# Mutating a minibinder against a Flavobacterium frigoris sensor protein

The site on this putative two-component system sensor protein from Flavobacterium frigoris poses a mixed chemical problem. A binder must cover nonpolar helical surface, satisfy the backbone hydrogen bonds of a strand edge, and accommodate charged side chains nearby.

Target sequence: MRYILYETDNKTVFLGKEINYIKNYIELQKLRLNNIENIFINIHGETRNKYMEPLLLISFIENAFKYGTDYKGVAYVKIKITITDAILDF

Starting 70-residue binder: MDKEKFKKDTEKELKEFEKRAKEFGLEKEAKEASEENLKSSESDENFFVIDLSLVVAYSLLIHQLRKANQ

Predicted starting complex, target first:
Amino acid sequence: MRYILYETDNKTVFLGKEINYIKNYIELQKLRLNNIENIFINIHGETRNKYMEPLLLISFIENAFKYGTDYKGVAYVKIKITITDAILDF
Amino acid sequence: MDKEKFKKDTEKELKEFEKRAKEFGLEKEAKEASEENLKSSESDENFFVIDLSLVVAYSLLIHQLRKANQ
Repeated sequence: MRYILYETDNKTVFLGKEINYIKNYIELQKLRLNNIENIFINIHGETRNKYMEPLLLISFIENAFKYGTDYKGVAYVKIKITITDAILDF
Repeated sequence: MDKEKFKKDTEKELKEFEKRAKEFGLEKEAKEASEENLKSSESDENFFVIDLSLVVAYSLLIHQLRKANQ
């Protein structure tokens, strides 16, 4: 079977860059919201030398804040990303 | 705050992930990751929960498989 993603041009995404983008987005949300006491972020693991397919991880994060923030600016959001080296342990 | 819309939009994003994974012969694995993501998103009725751990894991695997085939 042949995989065809030539429109992506074999482009890879550095995982550390994606994680930093997500962390920056979360910090911006915290600055604009009125109550952040119920925002729980657990992003852990080594990003060094890890590359991934160009997947829009940020869209999942945006959805959580979009629907998890009430009209008073109070958010109820939990985000977890655990980065491991061993998929076989799953 | 609308849990049903959150779930619907999350399922839409997971469907795109599954579509990408299918192109690499990993449809079963991607569906497993999607099901775990949705299960986690419903694990706490008072919170909007996103756990991307498996989605990231399989996205890294897809990259490794593509690299090995080049």

The binder's first helix lies across target F60 and Y67, its strand pairs with target K78 and K80, and its third helix reaches target M52 and E53. All structures and binding effects described here are computed, not measured. Each step mutates the template, the best binder so far, which is initially the starting design.

## D51→N, V56→M, R66→L

Predicted binding by this variant trails the template's by a wide margin. In the third helix, L66 gives up arginine's salt bridge to target E53 and hydrogen bond to the target K11 backbone, neither of which a nonpolar side chain can make. M56 trades target L57 for K50 and M52 as the binder shifts. Strand residue N51 still meets target K80.

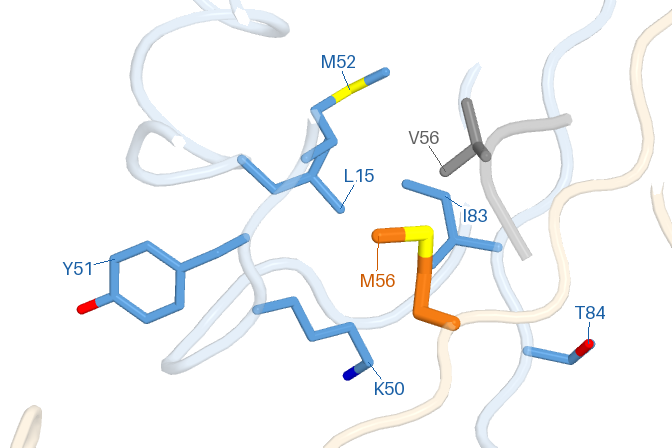
V56→M near target L15, K50 and M52, with the old binder laid onto the new pose, the old side chain gray, the new one orange and target residues blue. Each close-up shows one of several predicted models, with close polar atoms joined by dashes; the text goes by what most predictions agree on, which may be fewer bonds.

## E13→L, H63→N, R66→K

These mutations improve predicted binding. In the first helix, L13 retains contact with target S59 and F60, and plausibly suits the aromatic ring better than a carboxylate does. Binder N63 adds a hydrogen bond to the target Y51 backbone. Binder K66 preserves arginine's interactions and also bonds to the target D9 backbone. The contributions are not separated, and all three mutations enter the template.

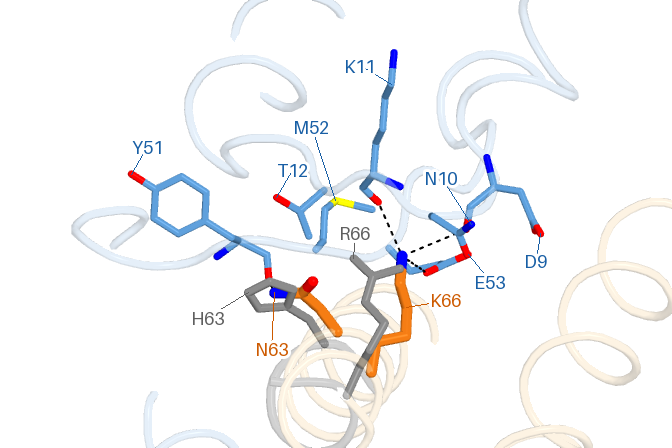
R66→K and H63→N beside target D9, K11, Y51 and E53.

## F6→Y, R20→M, D51→T

Modelling indicates that this set greatly weakens the interface. In the first helix, uncharged M20 loses salt bridges to target D9 and E53, a possible cause. Y6 still lies against target N63, A64 and Y67, and T51 against target K80, although the binder moves.

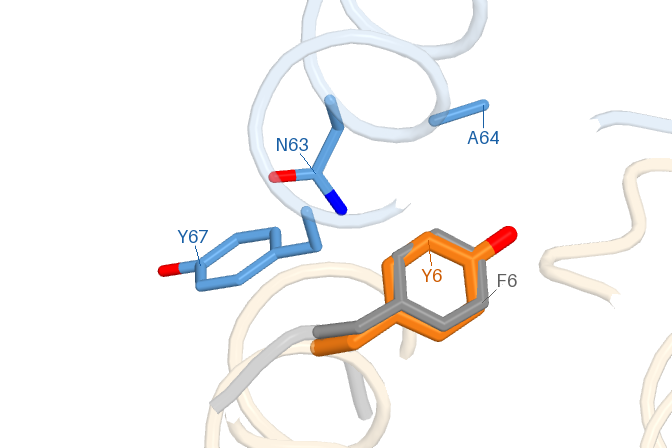
F6→Y beside target N63, A64 and Y67.

## L13→P, F17→V, N63→R

Against the template, this variant loses heavily on predicted affinity. P13 no longer reaches target S59, and proline may distort the first helix. The smaller V17 loses target L55. R63 forfeits asparagine's hydrogen bond to the target Y51 backbone and its contact with target M52.

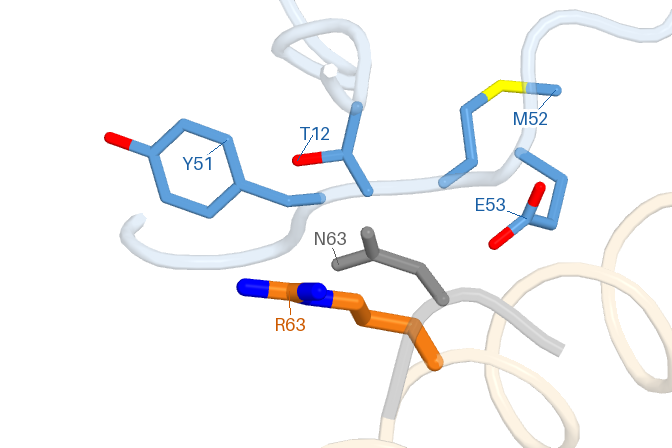
N63→R near target T12, Y51, M52 and E53.

## R20→Y, D51→Y, L60→V

Computed affinity comes out far behind the template's. Y20 hydrogen-bonds to target E53 but cannot replace arginine's salt bridges, while binder Y51 stays against target K80. In the third helix, V60 retains target K50 but loses L15, Y51 and M52. The binder also repositions, making the cause hard to locate.

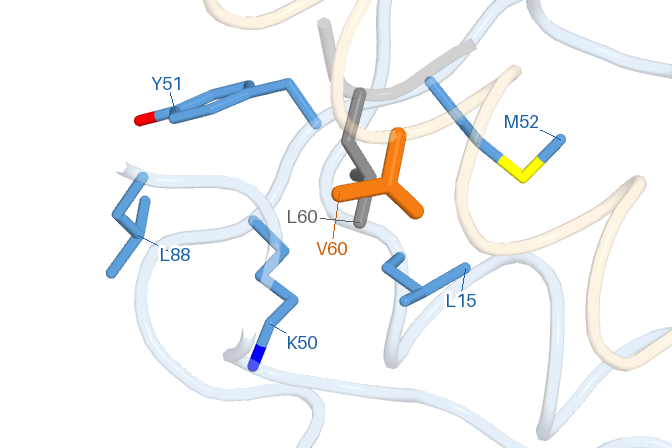
L60→V among target L15, K50, Y51 and M52.

## F47→Y, V49→R, S53→W

Predicted binding falls far short of the template's. On the strand, R49 brings a positive charge close to target K78, probably causing repulsion. W53, at the start of the third helix, reaches target T84 but loses serine's hydrogen bond to the target T82 backbone. Loop residue Y47 adds a hydrogen bond to target N38, and the binder settles differently.

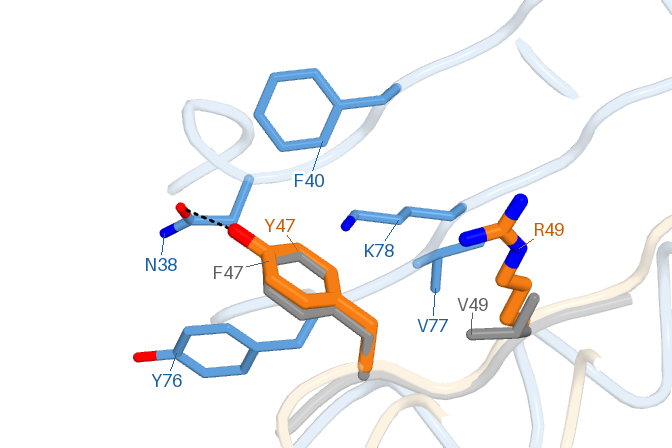
F47→Y and V49→R beside target N38, F40, Y76 and K78.

## L14→E, I50→T, L52→I

Adopting these mutations brings a predicted loss of binding. E14, in the first helix, sets a carboxylate against target F60. T50 maintains the strand pairing but loses that ring. Both changes plausibly erode its nonpolar cover, although loop residue I52 retains leucine's contacts and adds target L57.

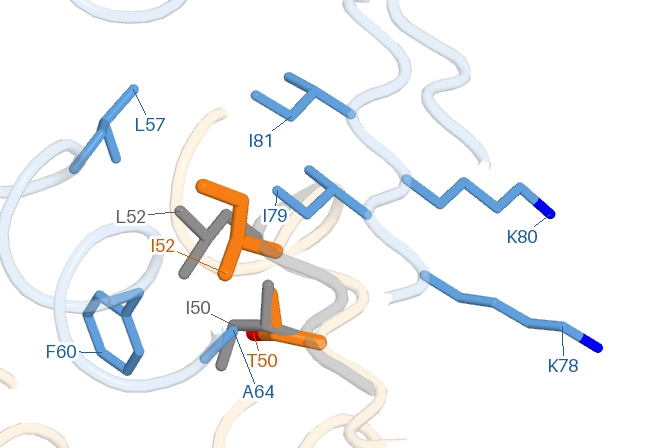
I50→T and L52→I near target L57, F60, I79 and I81.

## F6→W, D9→N, I50→L

The model has these mutations weakening the interface. W6 loses target A64, perhaps because the larger ring fits poorly, but its backbone bonds to target N63. Binder N9 hydrogen-bonds to target N63 as well as Y67. L50 exchanges target I79 for I61 while still covering F60. These exchanges do not clearly explain the decline.

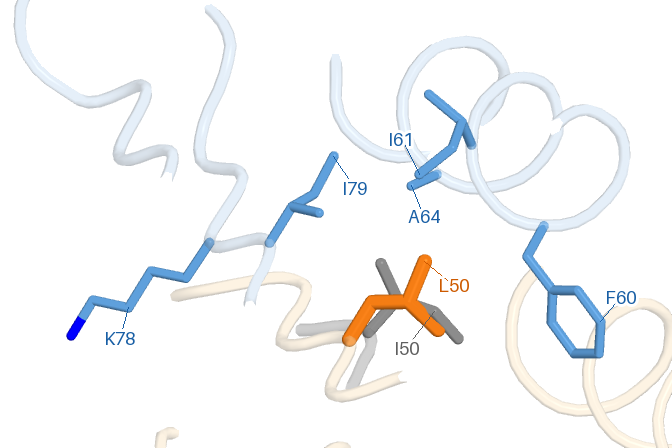
I50→L near target F60, I61 and I79.

## F17→P, L52→H, K67→A

This variant loses badly on predicted affinity. No reliable complex emerges, so its contacts are unknown. Proline may disrupt the first helix where F17 meets target L55, and polar histidine may be ill-suited to L52's place against target F60 and I81. Binder K67 has no persistent target contact to lose.

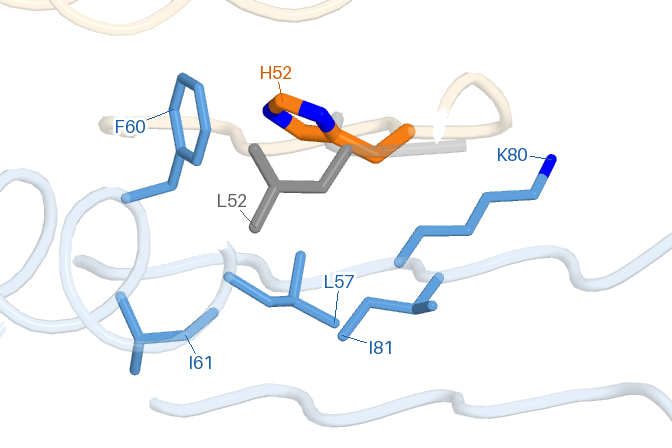
L52→H near target L57, F60, I61 and I81.

## L14→V, F47→L, S53→Y

Set against the template, predicted affinity comes out much lower. L47 retains target F40, Y76 and K78 but loses N38 and V77, suggesting that an aromatic ring covers this patch better. Y53, like tryptophan earlier, reaches target T84 and loses the hydrogen bond to T82 as the binder moves. V14 still touches target F60.

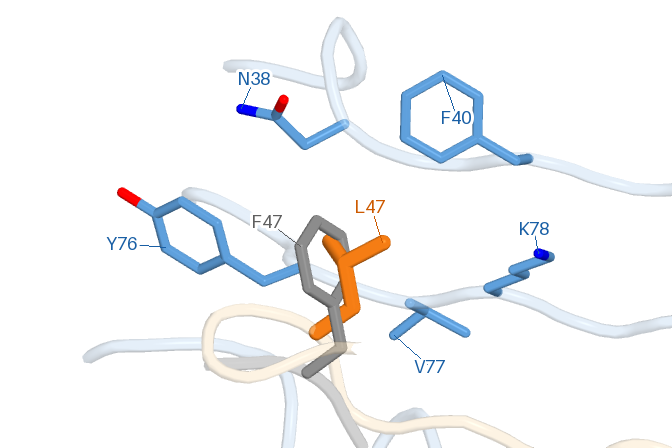
F47→L near target N38, F40, Y76 and V77.

## M1→L, L13→M, N46→F

Predicted binding by this variant trails the template's. At the binder's N-terminus, L1 holds target D70 but loses G68, T69 and Y76, possibly for lack of methionine's reach. M13 adds target N63. Loop residue F46 only grazes target Y76, as asparagine does, so its ring adds little contact.

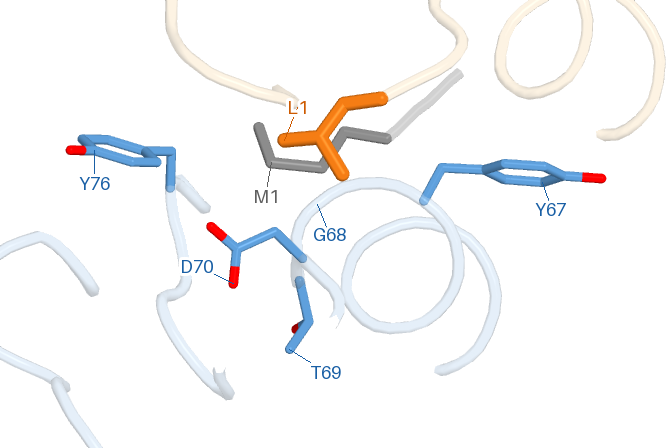
M1→L near target G68, T69, D70 and Y76.

## F6→E, L14→Y, V49→E

The predicted result of these mutations is a large loss of binding. E6 retains target Y67 but loses N63 and A64, replacing a nonpolar ring with a charge. Y14 remains against target F60. E49 meets target K78 without forming a salt bridge, so its opposite charge offers no evident compensation.

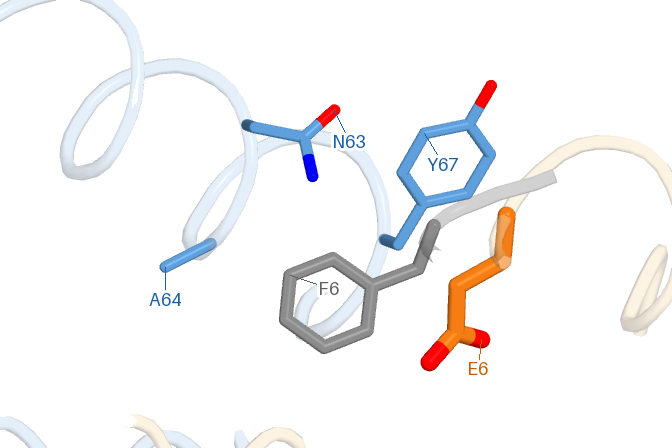
F6→E near target N63, A64 and Y67.

## L14→M, F48→L, Q64→L

Modelling leaves the interface about as strong as the template's. M14 maintains contact with target F60. L48 preserves the strand's backbone bonds, still meets target Y67 and G68, and adds A64, suggesting that a ring is dispensable here. L64, in the third helix, remains peripheral. The template is unchanged.

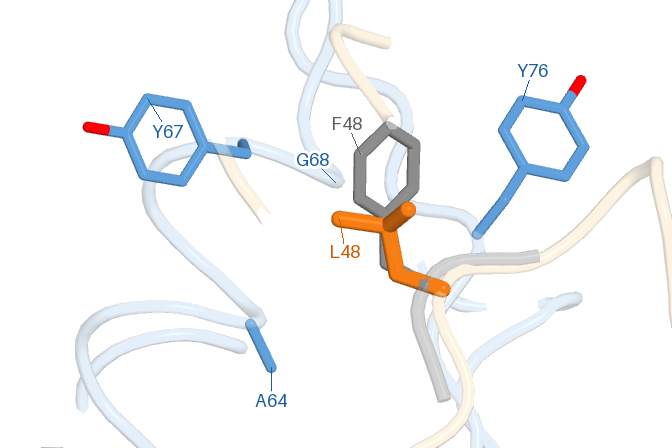
F48→L beside target A64, Y67, G68 and Y76.

## F6→L, L13→V, V55→L

Against the template, this variant loses by a wide margin on computed affinity. L6, like glutamate, keeps only target Y67, which suggests that nonpolar character alone cannot replace phenylalanine's shape. V13 still meets target S59 and F60, and L55, in the binder's third helix, gains contact with target F60.

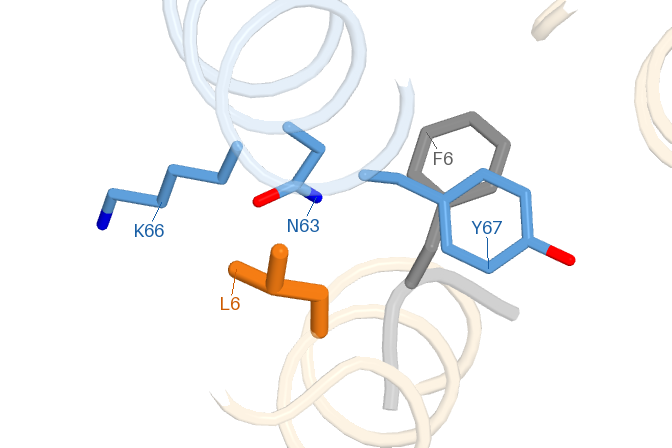
F6→L near target N63, K66 and Y67, with the old binder laid onto the new pose.

## F47→N, F48→W, S53→L

Predicted affinity comes out far behind, and the binder's placement is too uncertain to assign contacts. N47 removes the ring spanning target F40 and Y76, W48 may crowd target Y67 and G68, and L53 lacks a hydroxyl for the target T82 backbone. Any of these could contribute.

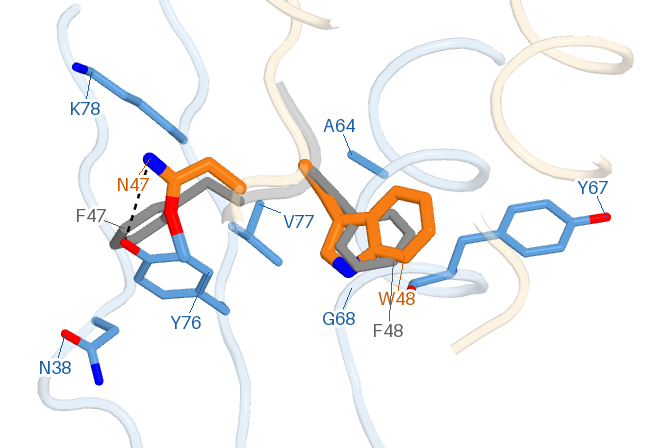
F48→W and F47→N near target N38, Y67, G68 and Y76.

## F47→Y, F48→Y, L52→G

This variant's modelled binding is weaker than the template's. Both tyrosines preserve the phenylalanine contacts, and Y47 again hydrogen-bonds to target N38. G52 keeps its backbone bond to target K80 but has no side chain to cover target F60 and I81, making it the likeliest cause.

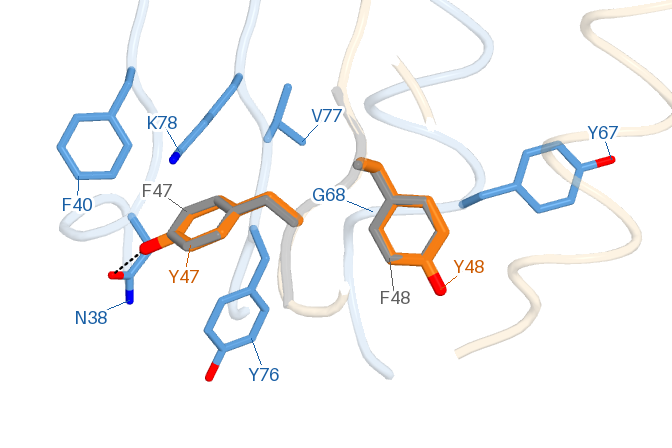
F47→Y and F48→Y beside target N38, F40, Y67 and Y76.

## A57→K, S59→A, L60→I

Taking on these third-helix mutations improves predicted binding. K57 only brushes target I87. A59 retains target M52 but loses a backbone bond to E53. I60 keeps only target K50, just as valine does, so that narrowing alone is unlikely to explain the earlier decline. Elsewhere, binder L52 gains target I61, binder V56 gains target L57, and binder F17 moves from target L55 to L56. This repacking may underlie the improvement, and all three mutations enter the template.

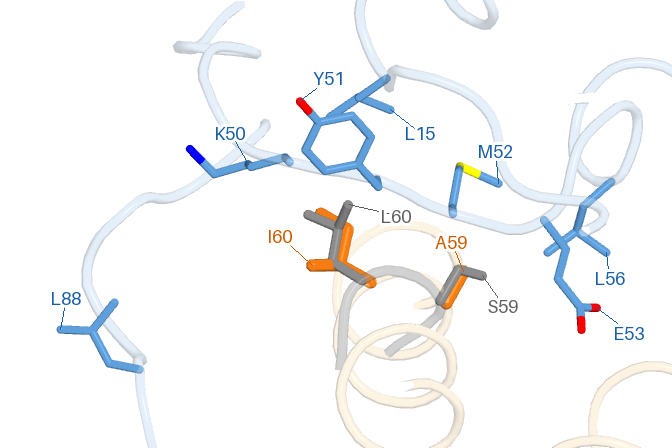
L60→I and S59→A near target K50, M52 and E53.

## L52→F, V55→F, K66→E

The model indicates a weaker interface with these mutations. E66 replaces a salt bridge to target E53 with likely repulsion and loses the hydrogen bond to the target K11 backbone. F52 loses target I61 but adds a backbone bond to T82, while F55 gains firmer contact with target L57 and F60.

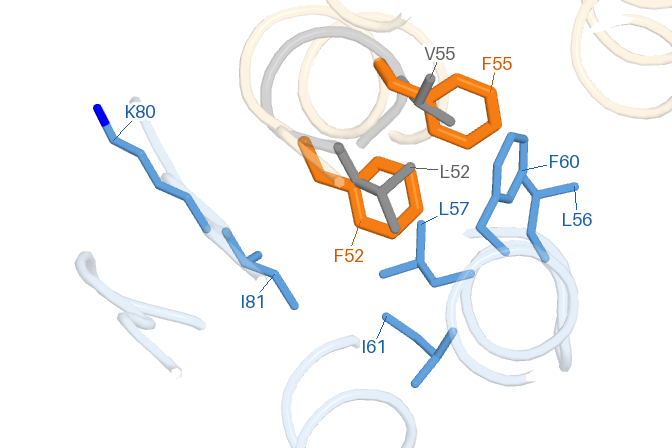
L52→F and V55→F near target L57, F60, I61 and I81.

## L14→I, F17→L, D51→E

Against the template, this variant loses heavily on predicted affinity. L17 scarcely reaches target L56, which phenylalanine contacts steadily. I14 and E51 retain target F60 and K80, respectively. Binder K66 also loses its salt bridge to target E53, so some of the effect may be indirect.

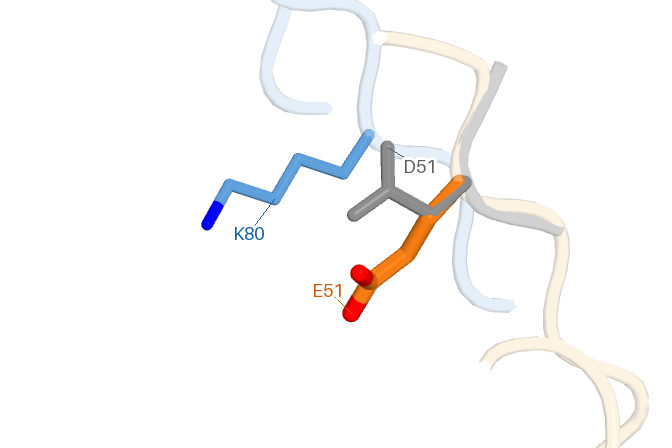
D51→E beside target K80.

## The resulting design and the target's preferences

The best design carries E13→L, A57→K, S59→A, L60→I, H63→N and R66→K. Its modelled interface is confident, and it is predicted to bind far better than the starting design.

Final sequence: MDKEKFKKDTEKLLKEFEKRAKEFGLEKEAKEASEENLKSSESDENFFVIDLSLVVKYAILINQLKKANQ

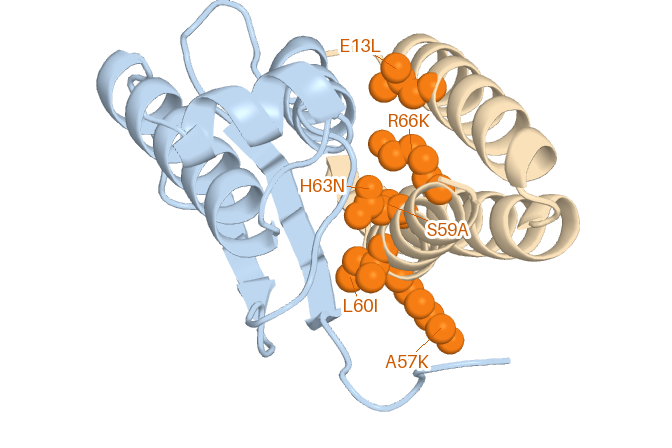
The final complex, with the target pale blue, the binder pale orange and side chains that differ from the start as orange spheres.

Because mutations are tested in groups, preferences at single positions are inferences. The predictions favor nonpolar cover of target F60 by binder L13, L14, I50 and L52. They favor phenylalanine at binder position 6 against target A64 and Y67, at 17 against target L56, and at 47 across target F40 and Y76. Binder positions 48 and 50 pair with the target strand through their backbones, and leucine at 48 and methionine at 14 appear tolerated together.

The favored polar side chains are binder R20 and K66 opposite target E53, binder S53 bonding to the target T82 backbone, and binder N63 bonding to target T12. Every variant replacing binder D51 is predicted to bind far worse, although its contacts do not show why. The predictions disfavor proline in the first helix, glycine or histidine at binder position 52, bulky residues at 53, and like charges facing target E53 or K78.